# Reshaping a minibinder against a Notchless-like protein

The target is a eukaryotic Notchless-like protein, possibly just one domain of it: MRPERLVSGSDDFTLCLYEPSTSKTPITRMTGHVQLVNQVVFSPDGRYILSASFDKSIKLWDGCKGTFLATLRGHVGPVYQVSWSADSRMFVSGSKDSTLKVWDLRTRKLKVDLPGHSDEVFTVDWSPDGSTVVSGGKDRVLKLWRH

The starting binder has 94 residues: GSEEGLSGEEGLDVTIEIKAPENIKNAKEYAKKVKEEKKKGRPIFDVEEFKKYSPSVKLAIARVLVKALARVNDIKVDVDKEAEELIKLLEEIN

Co-folded model of the target and the binder:
Amino acid sequence: MRPERLVSGSDDFTLCLYEPSTSKTPITRMTGHVQLVNQVVFSPDGRYILSASFDKSIKLWDGCKGTFLATLRGHVGPVYQVSWSADSRMFVSGSKDSTLKVWDLRTRKLKVDLPGHSDEVFTVDWSPDGSTVVSGGKDRVLKLWRH
Amino acid sequence: GSEEGLSGEEGLDVTIEIKAPENIKNAKEYAKKVKEEKKKGRPIFDVEEFKKYSPSVKLAIARVLVKALARVNDIKVDVDKEAEELIKLLEEIN
Repeated sequence: MRPERLVSGSDDFTLCLYEPSTSKTPITRMTGHVQLVNQVVFSPDGRYILSASFDKSIKLWDGCKGTFLATLRGHVGPVYQVSWSADSRMFVSGSKDSTLKVWDLRTRKLKVDLPGHSDEVFTVDWSPDGSTVVSGGKDRVLKLWRH
Repeated sequence: GSEEGLSGEEGLDVTIEIKAPENIKNAKEYAKKVKEEKKKGRPIFDVEEFKKYSPSVKLAIARVLVKALARVNDIKVDVDKEAEELIKLLEEIN
């Protein structure tokens, strides 16, 4: 049975992966972002970690070891939030650039570019059944995005 | 534009307007404000449309609302707990 893991951000734009039941020191220090990290989140299956940053990038990391896997670029502004699909296959991002982008984990590439809002997109969420992405923007609007 | 593109299957845009009410910090306060404004004929949230969505979609909507409230007020919340309470309260509004 594997012990629970935590990921936390730091003022120096790095993340730390911990296994508190095993050690007080981090398993690894996760470097690469060059601006503030707005959000860090495990995939539902625990295999991956996503980080969204003011540096306009999303980074993908191994959830067990904390090793860097990929940088996902495409947003032209800070990335505020990411949300995983429940099956850990896809994730959505919301950005200061007013768009949402849907990414495929397997290919590590942009799958869908959503037109978004008339102002910054600061909250996103993926419905548990996978059918719908919901976004909230600075324009005071929620939008539902479905197939 | 042409319908032969894939854009038509990427999403259905359903807009719910959120007013940024002052001093609303949590699910209970938001639901109370929604009920109050609906009673006055000035709805800030379409409760009838919300009730038609599936439980999964209701949860995603509620989590986005809770996260937006938390962000505006610079507070930390248990998003899932607050979202479940918000759904319950919104469904009680007539």

The site is a set of target strands, with the loop around Asp129 alongside. The binder's first strand runs beside target residues Arg140 to Arg146, while its third helix covers Phe122 to Val134. Every binder residue discussed here is numbered 71 or lower, and every target residue 80 or higher.

All structures and outcomes are computed predictions, with no affinity measured. Each design modifies the incumbent, the best binder so far.

## Isoleucine 16 to tyrosine, tyrosine 53 to aspartate, valine 57 to tryptophan, isoleucine 61 to tyrosine

Ile16 pairs its backbone with the target's Leu142. Tyr53 rests on Leu144, Val57 on Thr132, and Ile61 on Val134 and Leu144. Is this set good or bad for binding?

Very bad, the prediction says, and no credible bound arrangement emerges. Three new aromatic rings may crowd the interface, while aspartate is a poor partner for leucine.

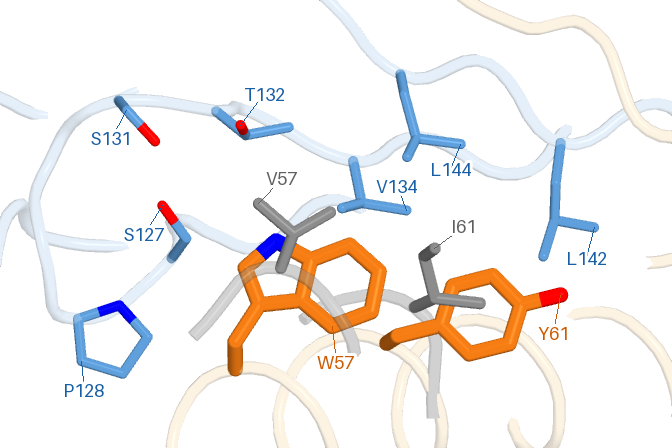
Valine 57 to tryptophan and isoleucine 61 to tyrosine near Thr132, Val134 and Leu144, with old side chains gray, new ones orange and target residues blue. Here and below, any dashes link polar atoms that lie close in one sampled model; some don't hold up in repeat predictions, and the text doesn't count them.

## Glutamate 10 to leucine, glutamate 17 to proline

Glu10 only grazes the target's Arg146, and Glu17 its Arg140. How does this pair rate for binding?

Beneficial, by prediction, and it becomes the incumbent. Leu10 settles against Val133, Trp145 and Arg146, while Pro17 stays peripheral. Nearby, Leu12 gains Lys143 and Trp145, and Asp13 forms a backbone hydrogen bond with Leu144. Leucine covering a greasy patch is the likelier explanation, though proline may contribute.

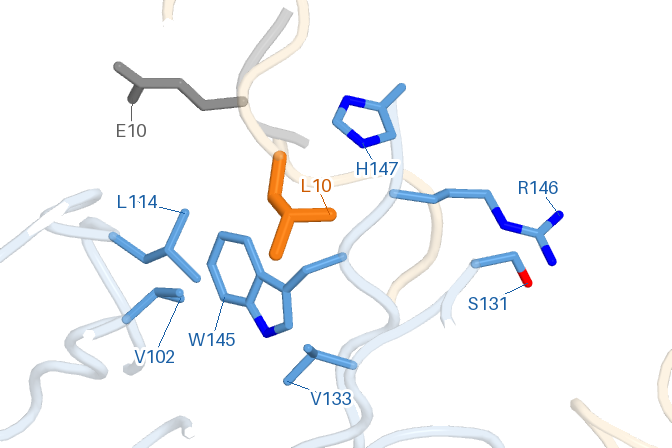
Glutamate 10 to leucine beside Val133, Trp145 and Arg146.

## Leucine 12 to alanine, serine 54 to threonine, alanine 60 to glycine, arginine 63 to isoleucine

Leu12 lies on the target's Lys143 and Trp145, Ser54 brushes Asp129, Ala60 meets Ser127 and Val134, and Arg63 forms a salt bridge with Asp125. Does binding go up, down or stay flat?

Sharply down, as modelled. Positions 12, 60 and 63 keep only glancing contacts, Thr54 adds nothing, and Asp13 loses its hold on Leu144 and Arg146. These losses may compound, and glycine can also loosen a helix.

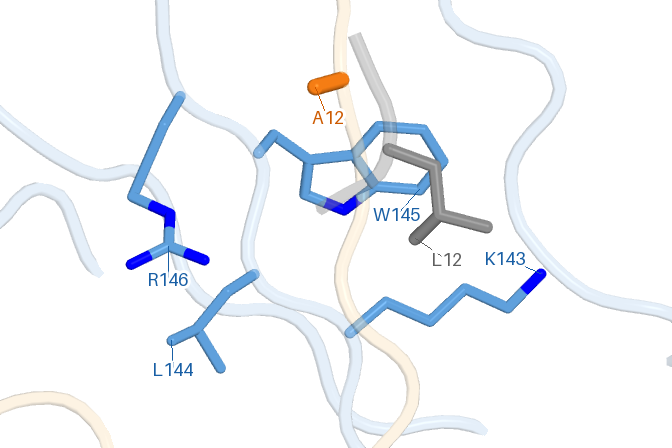
Leucine 12 to alanine beside Lys143 and Trp145.

## Aspartate 13 to glutamate, valine 14 to serine, threonine 15 to valine, lysine 67 to arginine

Asp13 and Val14 bond to the target's Leu144 backbone, Asp13 also pairs with Arg146, and Thr15 touches Val141 and Lys143. Lys67 bonds to Gln81, Val124 and Asp125. Does this set damage the interface?

No, predicted binding holds, and the incumbent stays. Glu13 drops the salt bridge, but the backbone pairing and position 15's contacts survive. Arg67 gives up the hydrogen bonds to Gln81 and Val124 yet keeps the Asp125 salt bridge, which may be enough.

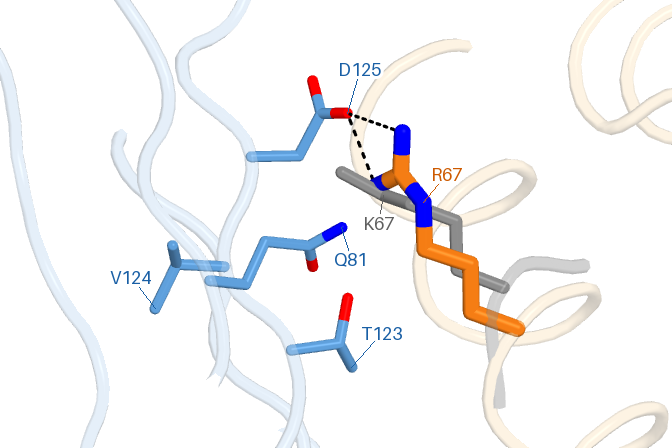
Lysine 67 to arginine among Gln81, Thr123, Val124 and Asp125.

## Valine 57 to leucine, leucine 65 to proline

Val57 sits against the target's Thr132, and Leu65 against Leu142. Does this design lose or gain affinity?

It is predicted to lose a great deal. Leu57 additionally reaches Leu144, but Pro65 has no lasting contact, the binder shifts, and Leu10 and Leu12 leave Trp145. Proline cannot donate the backbone hydrogen bond a helix needs, making it the main suspect.

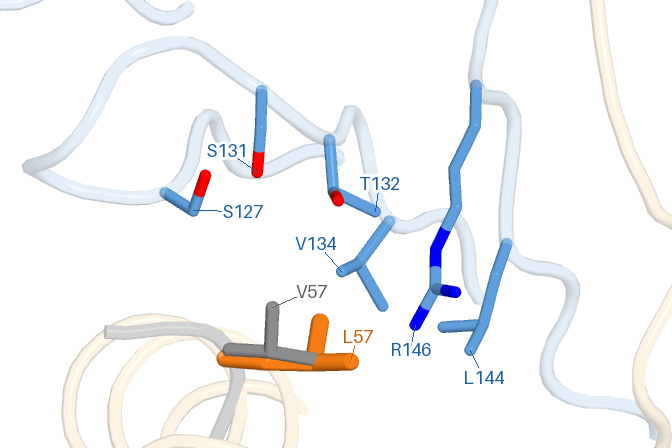
Valine 57 to leucine near Thr132 and Leu144.

## Leucine 12 to tyrosine, valine 14 to threonine, threonine 15 to aspartate, arginine 63 to lysine

Leu12, Val14 and Thr15 line the target strand from Val141 to Trp145, while Arg63 pairs with Asp125. How does this design compare with the incumbent?

Its predicted affinity is a close match, so nothing is carried forward. Tyr12 keeps Trp145, and Thr14 keeps Leu144. Asp15 gains a salt bridge to Lys143, while those from positions 13 and 63 disappear. Gains and losses may cancel.

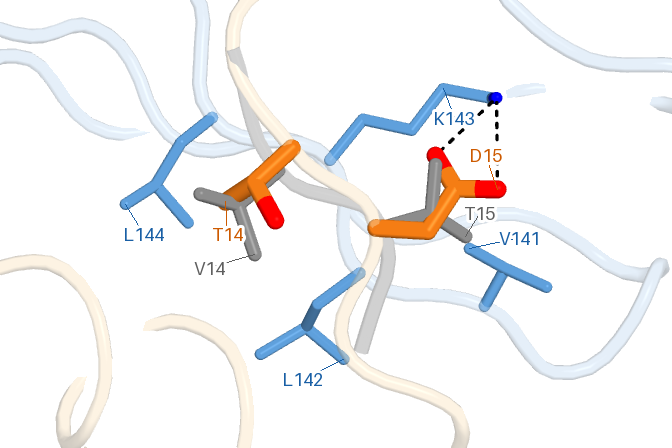
Threonine 15 to aspartate and valine 14 to threonine along Val141 to Leu144.

## Valine 14 to isoleucine, serine 56 to valine

Val14 lies against the target's Leu144. Ser56 hydrogen-bonds to both the backbone and side chain of Asp129. Good or bad for binding?

Bad, according to the prediction. Ile14 keeps the same contacts, while Val56 touches Pro128 and Asp129 without either hydrogen bond. Losing the hydroxyl is a plausible cause, although extra bulk at 14 could also matter.

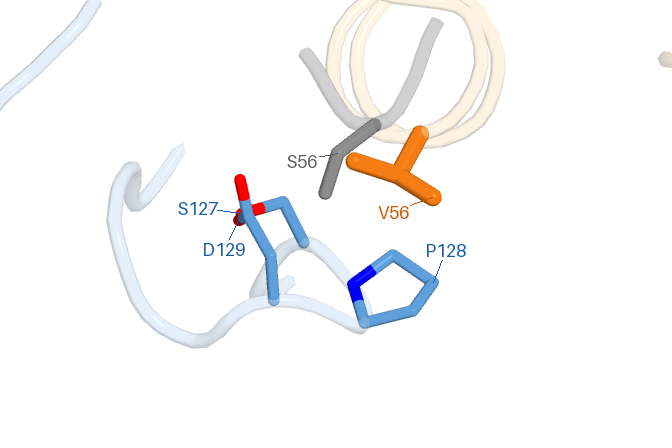
Serine 56 to valine beside Ser127, Pro128 and Asp129.

## Aspartate 13 to leucine, alanine 20 to glutamate, isoleucine 61 to tryptophan, lysine 67 to threonine

Asp13 pairs with the target's Arg146, Ala20 skims Arg140, Ile61 covers Val134 and Leu144, and Lys67 reaches Gln81, Val124 and Asp125. How should we rate these substitutions?

Most likely harmful to predicted binding. Leu13 keeps its backbone bond but loses Arg146, Glu20 finds no stable partner, and Trp61 meets Leu142 instead of the old pair. Thr67 touches only Thr123, apparently too short for lysine's polar partners. The blame could be shared.

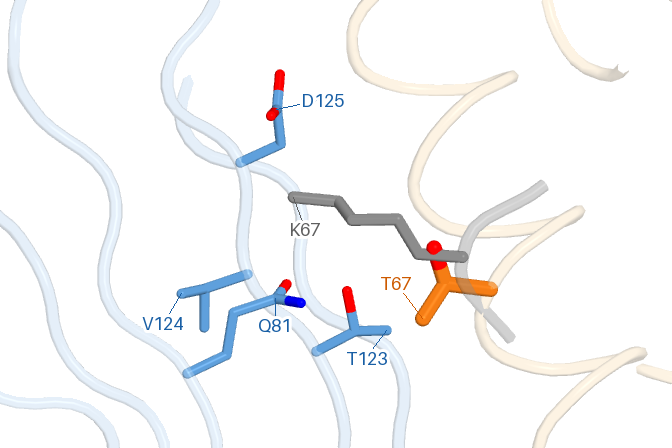
Lysine 67 to threonine near Gln81, Thr123 and Asp125.

## Leucine 12 to alanine, proline 21 to alanine

Leu12 rests on the target's Lys143 and Trp145, while Pro21 has no regular partner. Up, down or flat?

Flat, as computed, and the incumbent remains. Ala21 stays free. Ala12 trades side-chain packing for a backbone bond to Arg146, and Asp13 loses its Leu144 and Arg146 contacts. The strand seems able to readjust, so Ala12 alone probably does not explain the earlier steep drop.

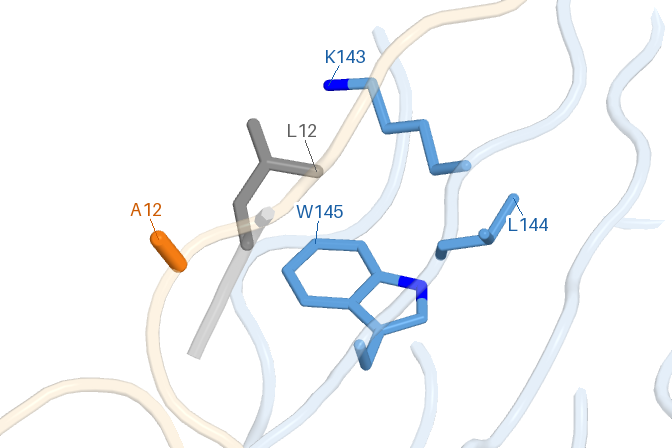
Leucine 12 to alanine next to Lys143, Leu144 and Trp145.

## Glycine 11 to glutamate, aspartate 13 to glutamate, threonine 15 to leucine, isoleucine 18 to leucine

Gly11, Asp13 and Ile18 make backbone bonds to the target's Arg146, Leu144 and Arg140, respectively. Thr15 touches Val141 and Lys143. Does the interface suffer?

No, binding is predicted to hold about level, leaving the incumbent in place. Yet all four positions lose most or all of their contact, and Val14 leaves Leu144. The contacts do not explain this result.

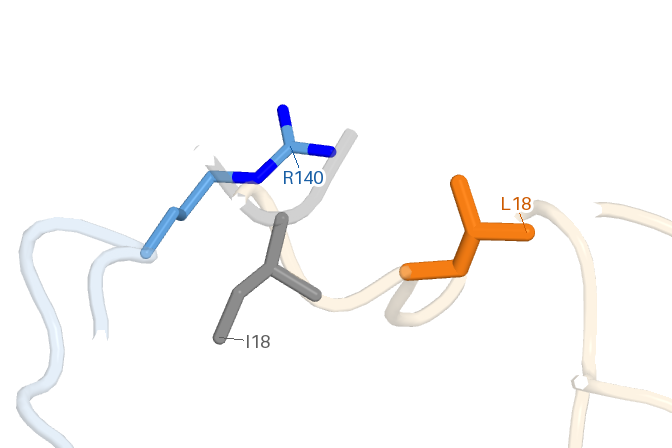
Isoleucine 18 to leucine near Arg140, with the old binder overlaid on the new pose.

## Glutamate 9 to lysine, valine 14 to isoleucine, arginine 63 to isoleucine, valine 64 to isoleucine

Glu9 brushes the target's Val112, Arg146 and His147, and Val14 meets Leu144. Arg63 pairs with Asp125, while Val64 nestles among Asp125, Val134 and Leu142. Is affinity lost or gained?

The predicted loss is large. Lys9 stays marginal and Ile14 keeps its contacts. Ile64 spreads onto Thr123 and Val124, Ile61 leaves Val134, and both positions 63 and 67 lose their Asp125 salt bridges. Extra bulk at 64 may disturb how the helix sits.

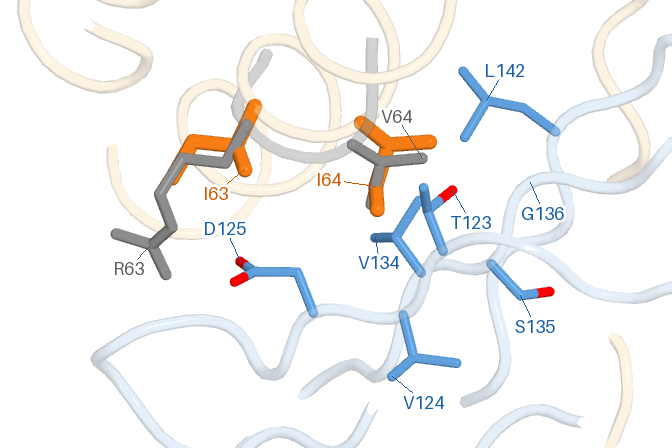
Valine 64 to isoleucine and arginine 63 to isoleucine near Asp125, Val134 and Leu142.

## Glycine 11 to tyrosine, serine 54 to arginine, arginine 63 to valine, valine 64 to leucine

Gly11 bonds to the target's Arg146 backbone, and Ser54 grazes Asp129. Arg63 and Val64 both meet Asp125, with Val64 also on Val134 and Leu142. How does this design measure up?

It falls far short of the incumbent in predicted affinity, with no reliable placement on the target. Crowding at 11 or 64 is possible, but there are no contacts to test that idea.

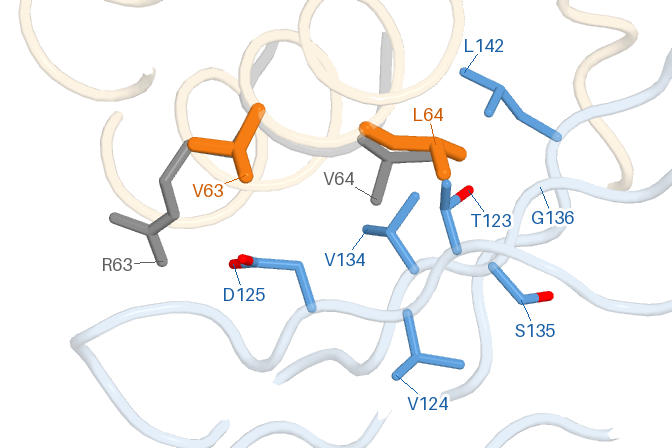
Valine 64 to leucine and arginine 63 to valine near Asp125 and Val134, with the variant overlaid on the earlier design's pose.

## Valine 14 to alanine, tyrosine 53 to arginine, leucine 59 to arginine, alanine 68 to leucine

Val14 and Tyr53 touch the target's Leu144. Leu59 just reaches Pro128, and Ala68 just reaches Phe122 and Thr123. Good or bad for binding?

Good, the prediction says, and this becomes the incumbent. Leu68 lies against Phe122, Thr123 and Gly136, and Arg59 against Pro128. Ala14 and Arg53 keep Leu144, though Arg53 is near the like-charged Arg146. Filling the space by Phe122 is an appealing explanation, but no substitution is tested alone.

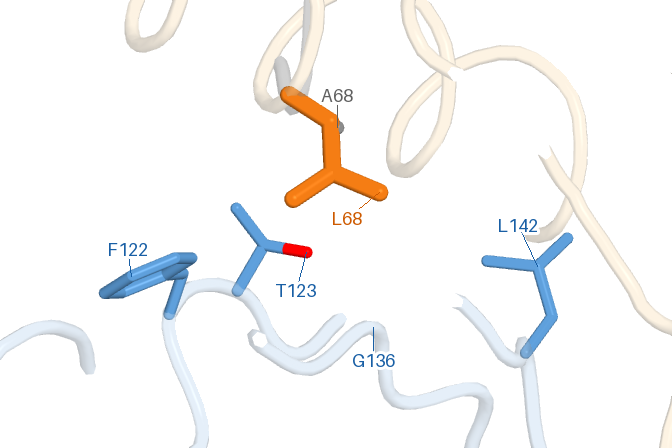
Alanine 68 to leucine beside Phe122, Thr123 and Gly136.

## Serine 7 to methionine, leucine 10 to aspartate, alanine 14 to histidine, alanine 60 to asparagine

Ser7 skims the target's Lys111 and Val112, while Leu10 covers Leu114, Trp145 and Arg146. Ala14 pairs with Leu144, and Ala60 meets Ser127 and Val134. How does this set rate?

Very harmful to predicted binding. Met7 and Asp10 make no persistent contact, and His14 loses its backbone bond. Asn60 adds hydrogen bonds to Asp125, but these apparently cannot offset the lost hydrophobic packing and strand pairing.

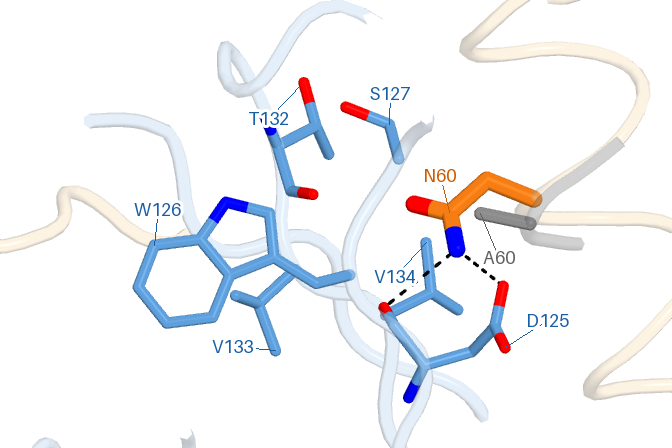
Alanine 60 to asparagine among Asp125, Ser127 and Val134.

## Leucine 12 to valine, isoleucine 18 to methionine, serine 56 to threonine, arginine 63 to leucine

Leu12 touches the target's Lys143 and Trp145, and Ile18 spans Arg140 to Leu142. Ser56 bonds to Asp129, and Arg63 to Asp125. Up, down or flat?

Far down, as modelled. Met18 preserves its contacts, Val12 loses Lys143, and Leu63 cannot form a salt bridge. Thr56 bonds to Asp129's side chain but no longer to its backbone. Several modest losses may add up.

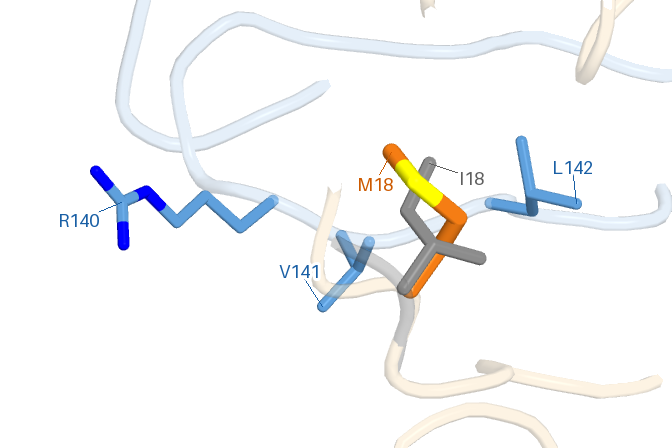
Isoleucine 18 to methionine along Arg140, Val141 and Leu142.

## Glutamate 4 to alanine, arginine 63 to valine, leucine 65 to arginine, arginine 71 to isoleucine

Glu4 has no settled contact. Arg63 pairs with the target's Asp125, Leu65 touches Leu142, and Arg71 rests on Tyr80 and Phe122. Is the interface damaged?

No, predicted binding is about unchanged, and the incumbent stays. Ala4 remains free, Arg65 leaves Leu142, and Ile71 keeps only Phe122. Positions 63 and 67 both lose their Asp125 salt bridges, so these are evidently not indispensable. New packing by Ile16, Ala60 and Val64 may compensate.

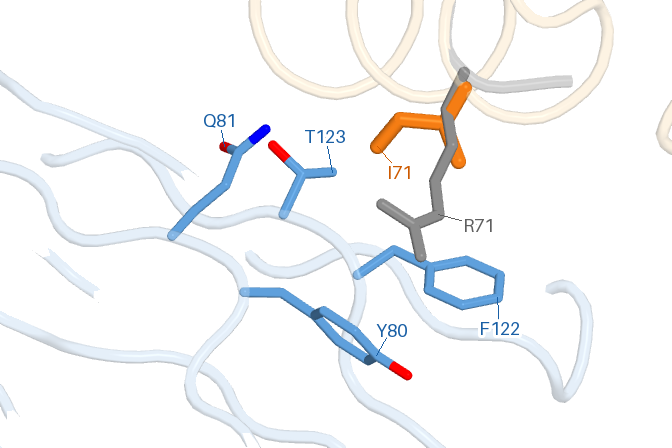
Arginine 71 to isoleucine near Tyr80 and Phe122.

## Serine 56 to isoleucine, arginine 71 to tyrosine

Ser56 hydrogen-bonds to the target's Asp129, and Arg71 lies on Tyr80 and Phe122. Does this design lose or gain affinity?

It loses heavily, by prediction. Ile56 presses on Ser127, Pro128 and Asp129 without hydrogen bonding, and Tyr71 keeps only Phe122. Since losing Tyr80 was tolerated with Ile71, suspicion falls on position 56, though tyrosine's bulk may contribute.

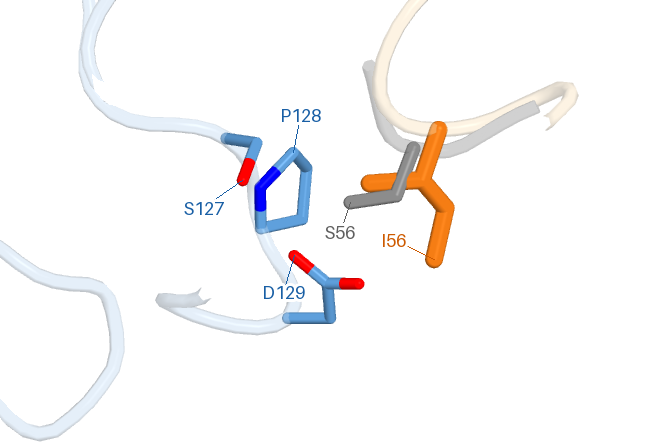
Serine 56 to isoleucine against Ser127, Pro128 and Asp129.

## What this target wants

The best design overall carries Leu10, Ala14, Pro17, Arg53, Arg59 and Leu68: GSEEGLSGELGLDATIPIKAPENIKNAKEYAKKVKEEKKKGRPIFDVEEFKKRSPSVKRAIARVLVKLLARVNDIKVDVDKEAEELIKLLEEIN

It is predicted to bind far better than the start, with a confidently modelled interface.

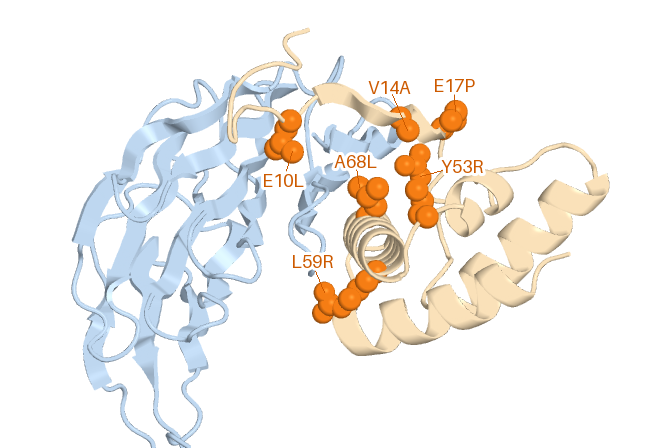
The final complex, with the target pale blue, the binder pale orange and side chains that differ from the start as orange spheres.

The predictions favor a binder strand paired with the target's Arg140 to Arg146, and a helix over the neighboring surface. Leucine suits position 10, by Trp145, and position 68, by Phe122, though each arrives with other substitutions. The strand tolerates variety at 12, 13 and 15, while 14 fares best with a side chain no larger than valine.

On the helix, the predictions favor serine at 56 for bonding to Asp129, and compact packing from Val57, Ala60, Ile61 and Val64. Every design altering one of these scores below its incumbent, always alongside other changes. Long, positive side chains at 63 and 67 suit Asp125, although their salt bridges can be spared.

The predictions argue against branched residues at 56, added bulk beneath the helix, proline or glycine within it, and an acidic residue at 10.